# Reading a Binding Site: an Antibody Against a Halobacterial PIN-like Protein

## The target and its partner

The target's only tryptophan sits one residue from the end of its chain, a large, flat, greasy side chain beside an exposed strand and close to several acids. Any binder that settles here has to deal with both the grease and the charge.

The target is a DUF5615 family PIN-like protein from Halobacteria. The binder is an antibody Fv, with heavy-chain residues marked H: and light-chain residues marked L:, and each chain is numbered sequentially. Target residues carry no prefix. Every structure and binding effect described here was computed, not measured at the bench, so whether any of these designs really binds is unknown.

Target sequence: MARVQFLADEHIPGPFLTAVDSLGYEVLRVKDEFSEGTADRRLLEFGRETGRVVLTCDTRFTIVDNDIVTDHGGVIYADQAFLQTNPEDAANGIDRIATTMPADEIIENEFYLSDWV

Starting binder: VH: EVHLVESGGGLVQPGRSLRLSCAASGFTYDGFRSHWVRQAPGKGLEWVSDINDEDGDTGYADSVKGRFTVSRDNAKNSLYLQMNSLRGEDTAIYYCAKIFFVRDGGLLRLSEVWGQGTTVTVSS VL: DIQMTQSPILLSASVGDRVTITCRASQSISKYLNWYQQRTNGSPRLLIYAARKLASGVPSRFSGSGSGTDFTLTINSLQPDDEADYYCQQSDRSYPSTFGAGTRLEIK

Co-folded model of the target and the binder:
Amino acid sequence: MARVQFLADEHIPGPFLTAVDSLGYEVLRVKDEFSEGTADRRLLEFGRETGRVVLTCDTRFTIVDNDIVTDHGGVIYADQAFLQTNPEDAANGIDRIATTMPADEIIENEFYLSDWV
Amino acid sequence: EVHLVESGGGLVQPGRSLRLSCAASGFTYDGFRSHWVRQAPGKGLEWVSDINDEDGDTGYADSVKGRFTVSRDNAKNSLYLQMNSLRGEDTAIYYCAKIFFVRDGGLLRLSEVWGQGTTVTVSS
Amino acid sequence: DIQMTQSPILLSASVGDRVTITCRASQSISKYLNWYQQRTNGSPRLLIYAARKLASGVPSRFSGSGSGTDFTLTINSLQPDDEADYYCQQSDRSYPSTFGAGTRLEIK
């Protein structure tokens, strides 16, 4: 089974992404793939199109133009301070989501990372 | 725990105005949207209006557009519906509801809280 | 406006049964479809949003499915407290919201 892939928004700390990568997960960074100012809806659409789960610190990321966008590849919300101070524990939480949830239960769902740590 | 209480209903003549209030209590830090839904006697649910909790953007059913105005006062944690030019077909129980996000079993889910409703009767 | 056609109008079933209620939109609404329960003399209660996602606190015996124009609410293992009216609602922000006419579920 292919490993879950991720799209990390620009506020996700580097040490956490390094820890996720060391567990064998591919992570694309928004800043590497998209121009500055790209709308959140486009990022959610890209996640669905490419099978990537969005990693964000913005709990309102799926609210776009007064609409709740549900057609995405999955979203994981994290507290930025927790990612900075506990990057390996946070990465283990990512791993628990990715290994516990069937792929069709990750798509279109939103997860709060600290509940998996 | 969030609770909503509607008030301001009553008996009014056609063409008159009424203002409904919806007071929220409890902690609602993650509110997304608030709305009014009405139910005429013996009938189903009819969406009336909503307002975005963050930017104040509003929506209205065609049947009330131009006559009703939704608003909020965040300092009072309250939602309002100003109803002008009332008609017999506006007779209904009016509910307010508030939509917010909660954490549930590792997922982020919607929760929606409703008031018990306030009755508006428009009659000669 | 988007018309929501709900069926059946009336459904009678027994405790423990599995029932389905259907809702059809007059044009595609993607997955912007909610299901509500309203018990006699009660306020509406959100059960399902985004066609298939359970609202917080709703038992898992409720489930939703569909996309586009055809949607289904399924209730497994009926309980006495499931006796209620059920409504679908389209919530596509491109349109004024609309409800179906409702389905009365009676428990025998």

In the starting model, the third heavy-chain loop (H3) runs along the target strand Asn109 to Tyr112 and reaches Trp116. The first two heavy-chain loops (H1 and H2) face the loop around Asn66. The light chain places basic residues near Glu108 and Glu110. Each variant below changes the incumbent, the best design so far.

## The isoleucine patch and the strand

The first variant is H:Phe101Tyr. In H3, H:Phe101 rests against target residues Ile63 and Ile68. Predicted binding is weaker with the swap, so the incumbent stays. The tyrosine hydrogen-bonds to Thr62, but the contact with the two isoleucines is gone. A likely reason is that the added hydroxyl suits this greasy patch poorly.

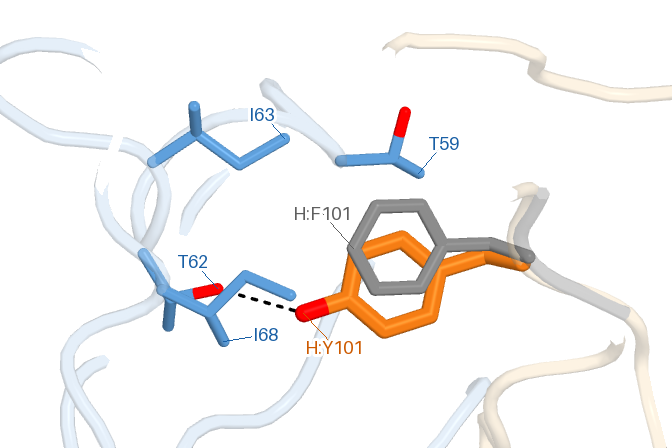
Close-up of H:Phe101Tyr (old side chain gray, new one orange) with target residues Thr59, Thr62, Ile63 and Ile68 in blue. These views use one predicted model apiece and draw its polar contacts as dashes; the text follows the consensus of the predictions, so the two can differ.

The next variant combines H:Phe101Met, H:Leu108Ile and L:Ser91Tyr. H:Leu108 touches Tyr77 and Glu110 and pairs with Glu110 backbone to backbone, while L:Ser91 has no lasting target contact. Predicted binding is improved, and all three swaps carry forward. H:Met101 keeps both isoleucines, H:Ile108 extends its contacts to Phe111 and Tyr112, and L:Tyr91 only grazes Asp67. The wider hydrophobic contact may help, though the three swaps share the credit.

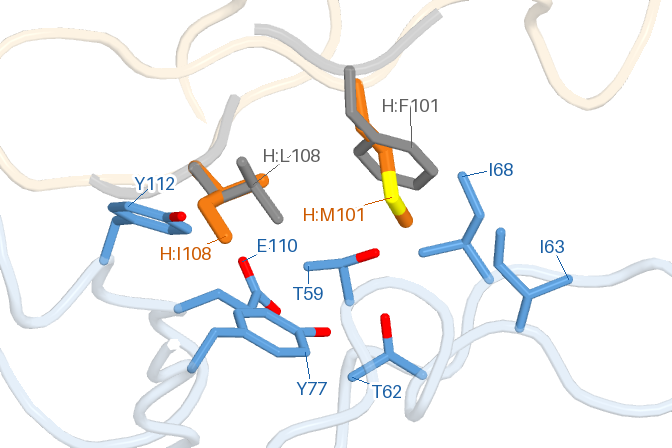
Close-up of H:Leu108Ile and H:Phe101Met with target residues Thr59, Thr62, Ile63, Ile68, Tyr77, Glu110 and Tyr112.

Next door in H3 comes H:Phe100Leu. H:Phe100 makes no lasting contact with the target. Predicted affinity is essentially unchanged, and the incumbent stays. The leucine makes no target contact either, which fits the flat result.

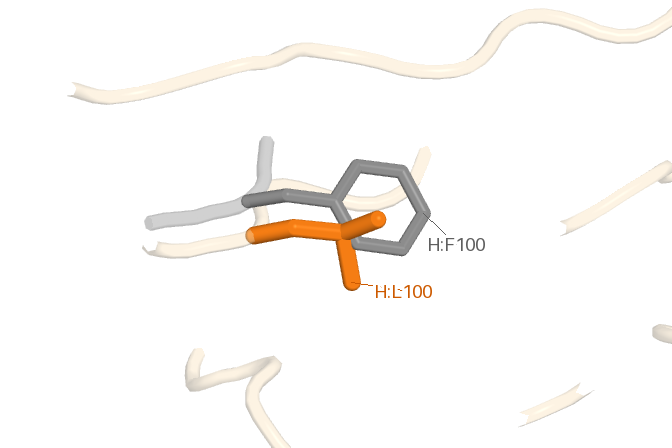
Close-up of H:Phe100Leu, where no target residue is close enough to be drawn.

## Arg60 and the polar loop

In H2, the variant is H:Glu54Asp. H:Glu54 forms a salt bridge with target Arg60. Predicted binding is about the same, so the swap is not kept. The shorter aspartate still forms the salt bridge, suggesting that the negative charge matters more here than the side chain's length.

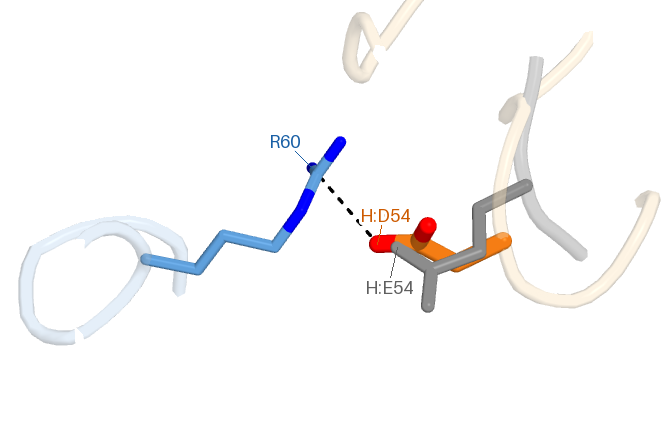
Close-up of H:Glu54Asp with target residue Arg60.

Three swaps follow together: H:Asn52Arg, H:Ile108Phe and H:Leu110Arg. H:Asn52 hydrogen-bonds to Asn66, H:Ile108 lies along the strand, and H:Leu110 covers Ile68. The combination is predicted to impair binding severely, and the incumbent stands. The new arginines do find acids, H:Arg52 at Asp65 and H:Arg110 at Asp67, but H:Phe108 loses Phe111 and Tyr112, and H:Met101 loses Ile63. Perhaps the new charge pairs do not repay the lost hydrophobic contact; the trial cannot say which swap costs most.

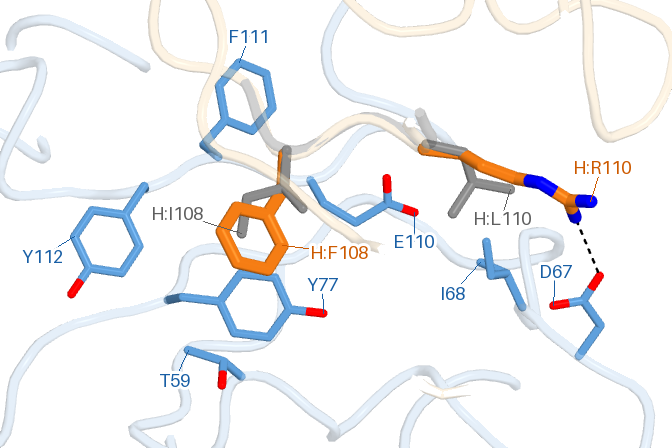
Close-up of H:Ile108Phe and H:Leu110Arg with target residues Thr59, Asp67, Ile68, Tyr77, Glu110, Phe111 and Tyr112.

## Thr70 and the Asn66 loop

On the light chain, the variant is L:Ala50Arg. L:Ala50, in the second loop, sits against Thr70. Predicted affinity is far lower, and the swap is dropped. The model cannot place the arginine reliably, so there are no new contacts to read. Its size and charge probably fit badly where a small alanine sat.

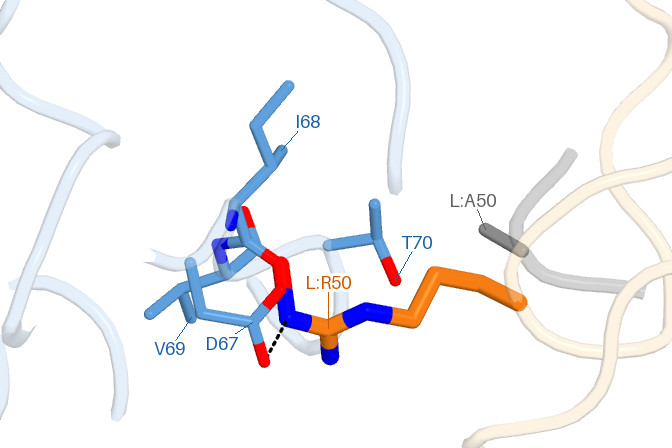
Close-up of L:Ala50Arg with target residues Asp67, Ile68, Val69 and Thr70.

Back in H2, H:Asn52Gly is tried alone. H:Asn52 both touches Asn66 and hydrogen-bonds to it. The swap is predicted to improve binding and carries forward. H:Gly52 hardly meets Asn66, but nearby H:Arg33 gains a salt bridge with Asp67 and H:Asp30 comes to rest on Arg60. Those gains may outweigh the lost hydrogen bond, although the contacts do not prove it.

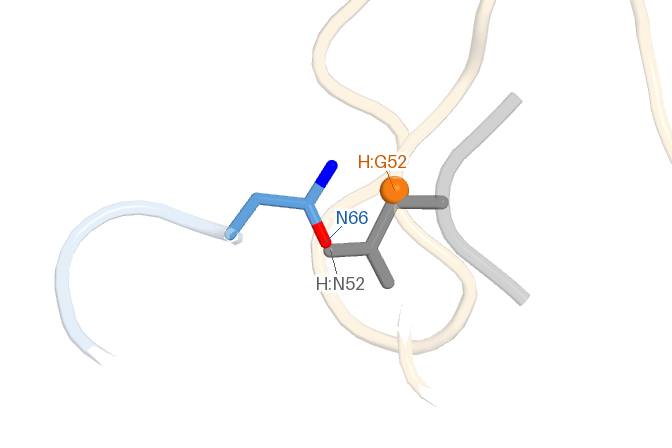
Close-up of H:Asn52Gly with target residue Asn66.

The next variant joins H:Glu54Asp, H:Arg103Thr and H:Leu110Lys. H:Glu54 holds Arg60, H:Arg103 touches Tyr112 and forms a salt bridge with Asp115, and H:Leu110 covers Ile68. Predicted binding is reduced, leaving the incumbent in place. H:Thr103 keeps only a hydrogen bond and contact with Asp115, while H:Lys110 reaches Asp67 and still touches Ile68. Near Arg60, H:Asp53 takes over the salt bridge, but H:Asp30 loses its own. Losing the arginine's charge at 103 is a plausible cost, not an isolated one.

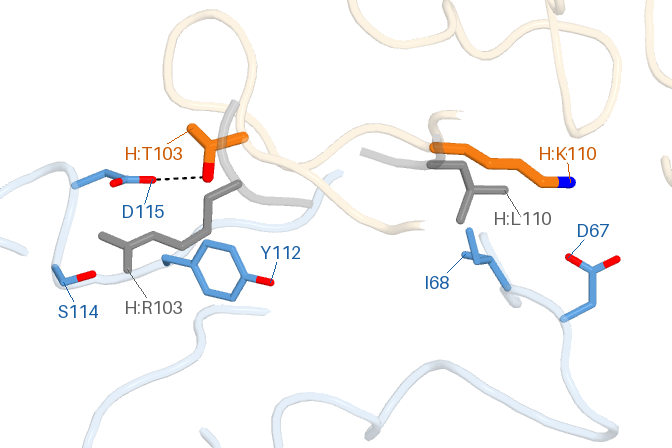
Close-up of H:Arg103Thr and H:Leu110Lys with target residues Asp67, Ile68, Tyr112, Ser114 and Asp115.

Another trio is H:Asp55Leu, H:Leu107Gly and L:Tyr32Phe. H:Asp55 brushes Asn66, H:Leu107 rests on Phe111, and L:Tyr32 lightly meets Arg41 and Asp67. Predicted binding is much weaker, and nothing is kept. None of the three new residues can be placed with confidence, so the contacts cannot explain the drop. Glycine does remove the greasy side chain facing Phe111, one possible contributor.

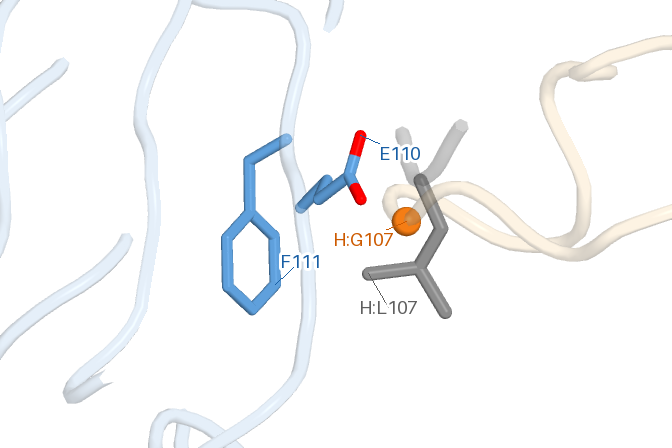
Close-up of H:Leu107Gly with target residues Glu110 and Phe111.

## The tryptophan end of the strand

Here the variant is H:Arg103Gln, L:Ala50Ser and L:Tyr91Pro. H:Arg103 bridges to Asp115, L:Ala50 meets Thr70, and L:Tyr91 grazes Asp67. The set is predicted to impair binding, so the incumbent remains. H:Gln103 still touches Tyr112 but loses the salt bridge, as a neutral side chain must. L:Ser50 adds a hydrogen bond to Thr70, and L:Pro91 still only grazes Asp67. The lost charge pair may contribute.

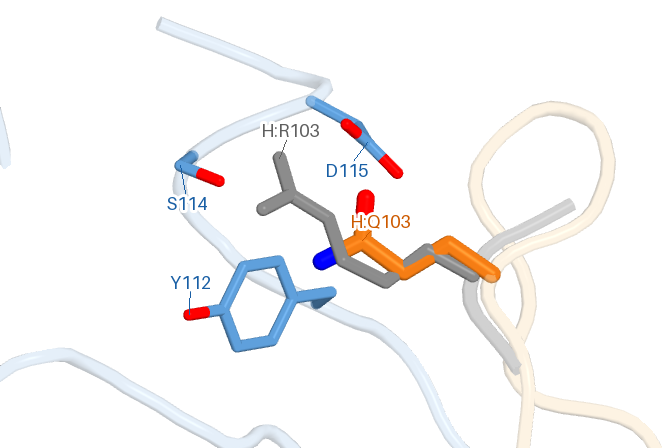
Close-up of H:Arg103Gln with target residues Tyr112, Ser114 and Asp115.

Next come H:Gly31Ser, H:Gly106Glu and L:Tyr91Glu. The backbone of H:Gly31 hydrogen-bonds to Arg60; that of H:Gly106 bonds to Tyr112 and Trp116. Predicted affinity is far lower, and all three are set aside. H:Glu106 lies against Trp116 without those backbone bonds, and H:Ser31 merely grazes Arg60, as L:Glu91 does Asp67. A bulky, charged side chain may disturb the backbone pairing at 106, but the swaps came together.

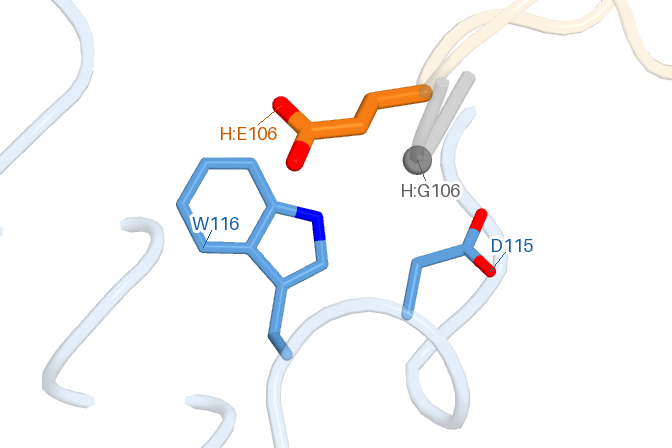
Close-up of H:Gly106Glu with target residues Asp115 and Trp116.

The following set is H:Gly31Pro, H:Leu107Phe and L:Tyr91Glu. H:Leu107 touches Phe111; the other two positions are as before. Predicted binding is stronger, and all three swaps join the incumbent. H:Phe107 now meets target Met101, Asn109, Phe111 and Trp116. H:Pro31 loses its backbone bond to Arg60, but H:Asp30 supplies one, and L:Glu91 touches nothing lastingly. The larger aromatic surface at 107 is a likely help, though not isolated.

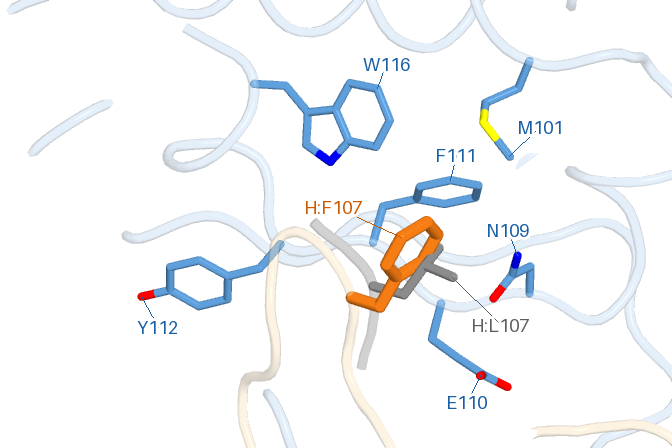
Close-up of H:Leu107Phe with target residues Met101, Asn109, Glu110, Phe111, Tyr112 and Trp116.

## Both edges revisited

This variant carries H:Asp53Asn, H:Glu54Leu and L:Ala50Leu. H:Asp53 grazes Asn66, H:Glu54 bridges to Arg60, and L:Ala50 sits on Thr70. Predicted binding is reduced, so the incumbent holds. H:Asn53 gains a backbone hydrogen bond to Asn66, and L:Leu50 touches Ile68 as well as Thr70. H:Leu54, however, cannot pair with Arg60, and H:Arg33 loses its salt bridge with Asp67. Lost charge pairing is a reasonable suspect.

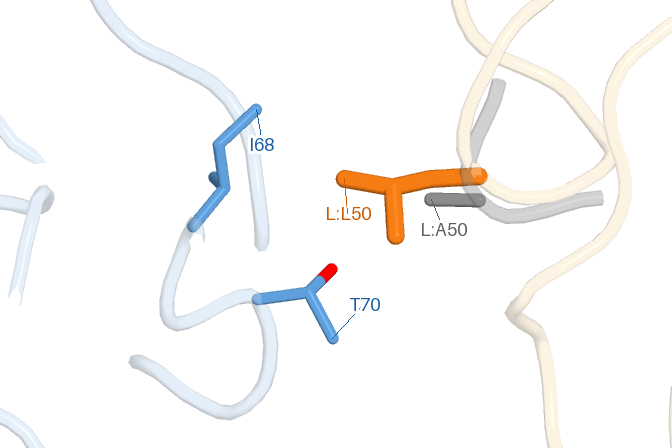
Close-up of L:Ala50Leu with target residues Ile68 and Thr70.

The last variant is H:Asp55Leu, H:Arg103Tyr and H:Phe107Thr. H:Asp55 hydrogen-bonds to Asn66, H:Arg103 bridges to Asp115, and H:Phe107 covers the greasy surface by Trp116. Together they are predicted to impair binding drastically, and the incumbent survives. No new side chain is reliably placed. The swaps remove two acid or base partners and a large aromatic, any of which could matter.

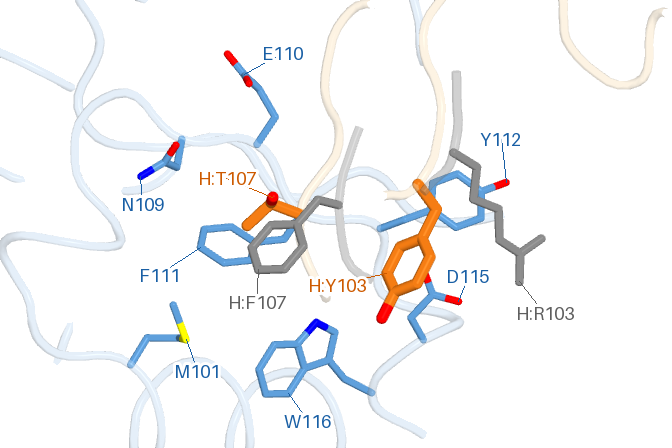
Close-up of H:Phe107Thr and H:Arg103Tyr with target residues Met101, Asn109, Glu110, Phe111, Tyr112, Asp115 and Trp116.

The overall best is therefore the incumbent with H:Gly31Pro, H:Asn52Gly, H:Phe101Met, H:Leu107Phe, H:Leu108Ile and L:Ser91Glu. Its predicted binding is far stronger than the starting design's.

Final binder: VH: EVHLVESGGGLVQPGRSLRLSCAASGFTYDPFRSHWVRQAPGKGLEWVSDIGDEDGDTGYADSVKGRFTVSRDNAKNSLYLQMNSLRGEDTAIYYCAKIFMVRDGGFIRLSEVWGQGTTVTVSS VL: DIQMTQSPILLSASVGDRVTITCRASQSISKYLNWYQQRTNGSPRLLIYAARKLASGVPSRFSGSGSGTDFTLTINSLQPDDEADYYCQQEDRSYPSTFGAGTRLEIK

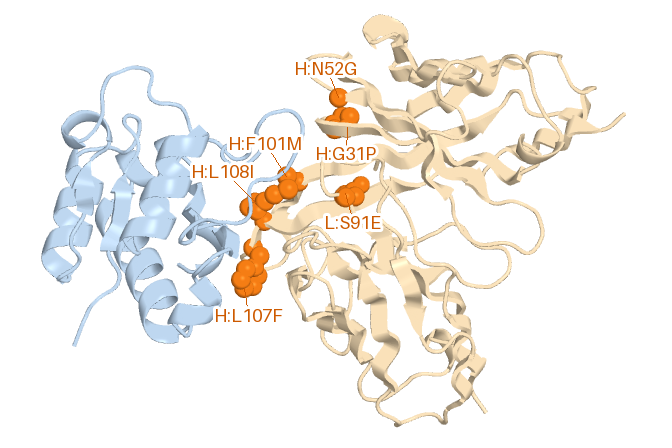
The whole final complex, target pale blue and binder pale orange, with side chains that differ from the start as orange spheres.

## What this target wants from a binder

The predictions favor an H3 that is greasy in the middle and charged at its edge. Position H:101 wants a hydrophobic side chain for Ile63 and Ile68; tyrosine alone does worse there. H:107 appears to want a large aromatic near Phe111 and Trp116, and H:108 an isoleucine along the strand, though both arrived in groups. Glycine at H:106 preserves backbone pairing. Arginine at H:103 matches Asp115, and every replacement tried sits in a losing set. Leucine at H:110 covers Ile68; basic replacements reach Asp67 but appear only in losing sets.

Around the polar loop, small is best at H:52, where glycine wins alone. An acid at H:54 suits Arg60, and aspartate serves as well as glutamate. Keeping H:Asp55 for Asn66 looks prudent, since leucine appears only in strongly losing sets.

On the light chain, L:50 should stay small: arginine alone is strongly unfavorable, and serine and leucine fare no better in their groups. L:Lys31, L:Arg52 and L:Lys53 suit Glu108 and Glu110 by charge, though none was varied. L:91 seems permissive. Above all, avoid trading hydrophobic cover for new charge, or placing bulk where the backbone does the work.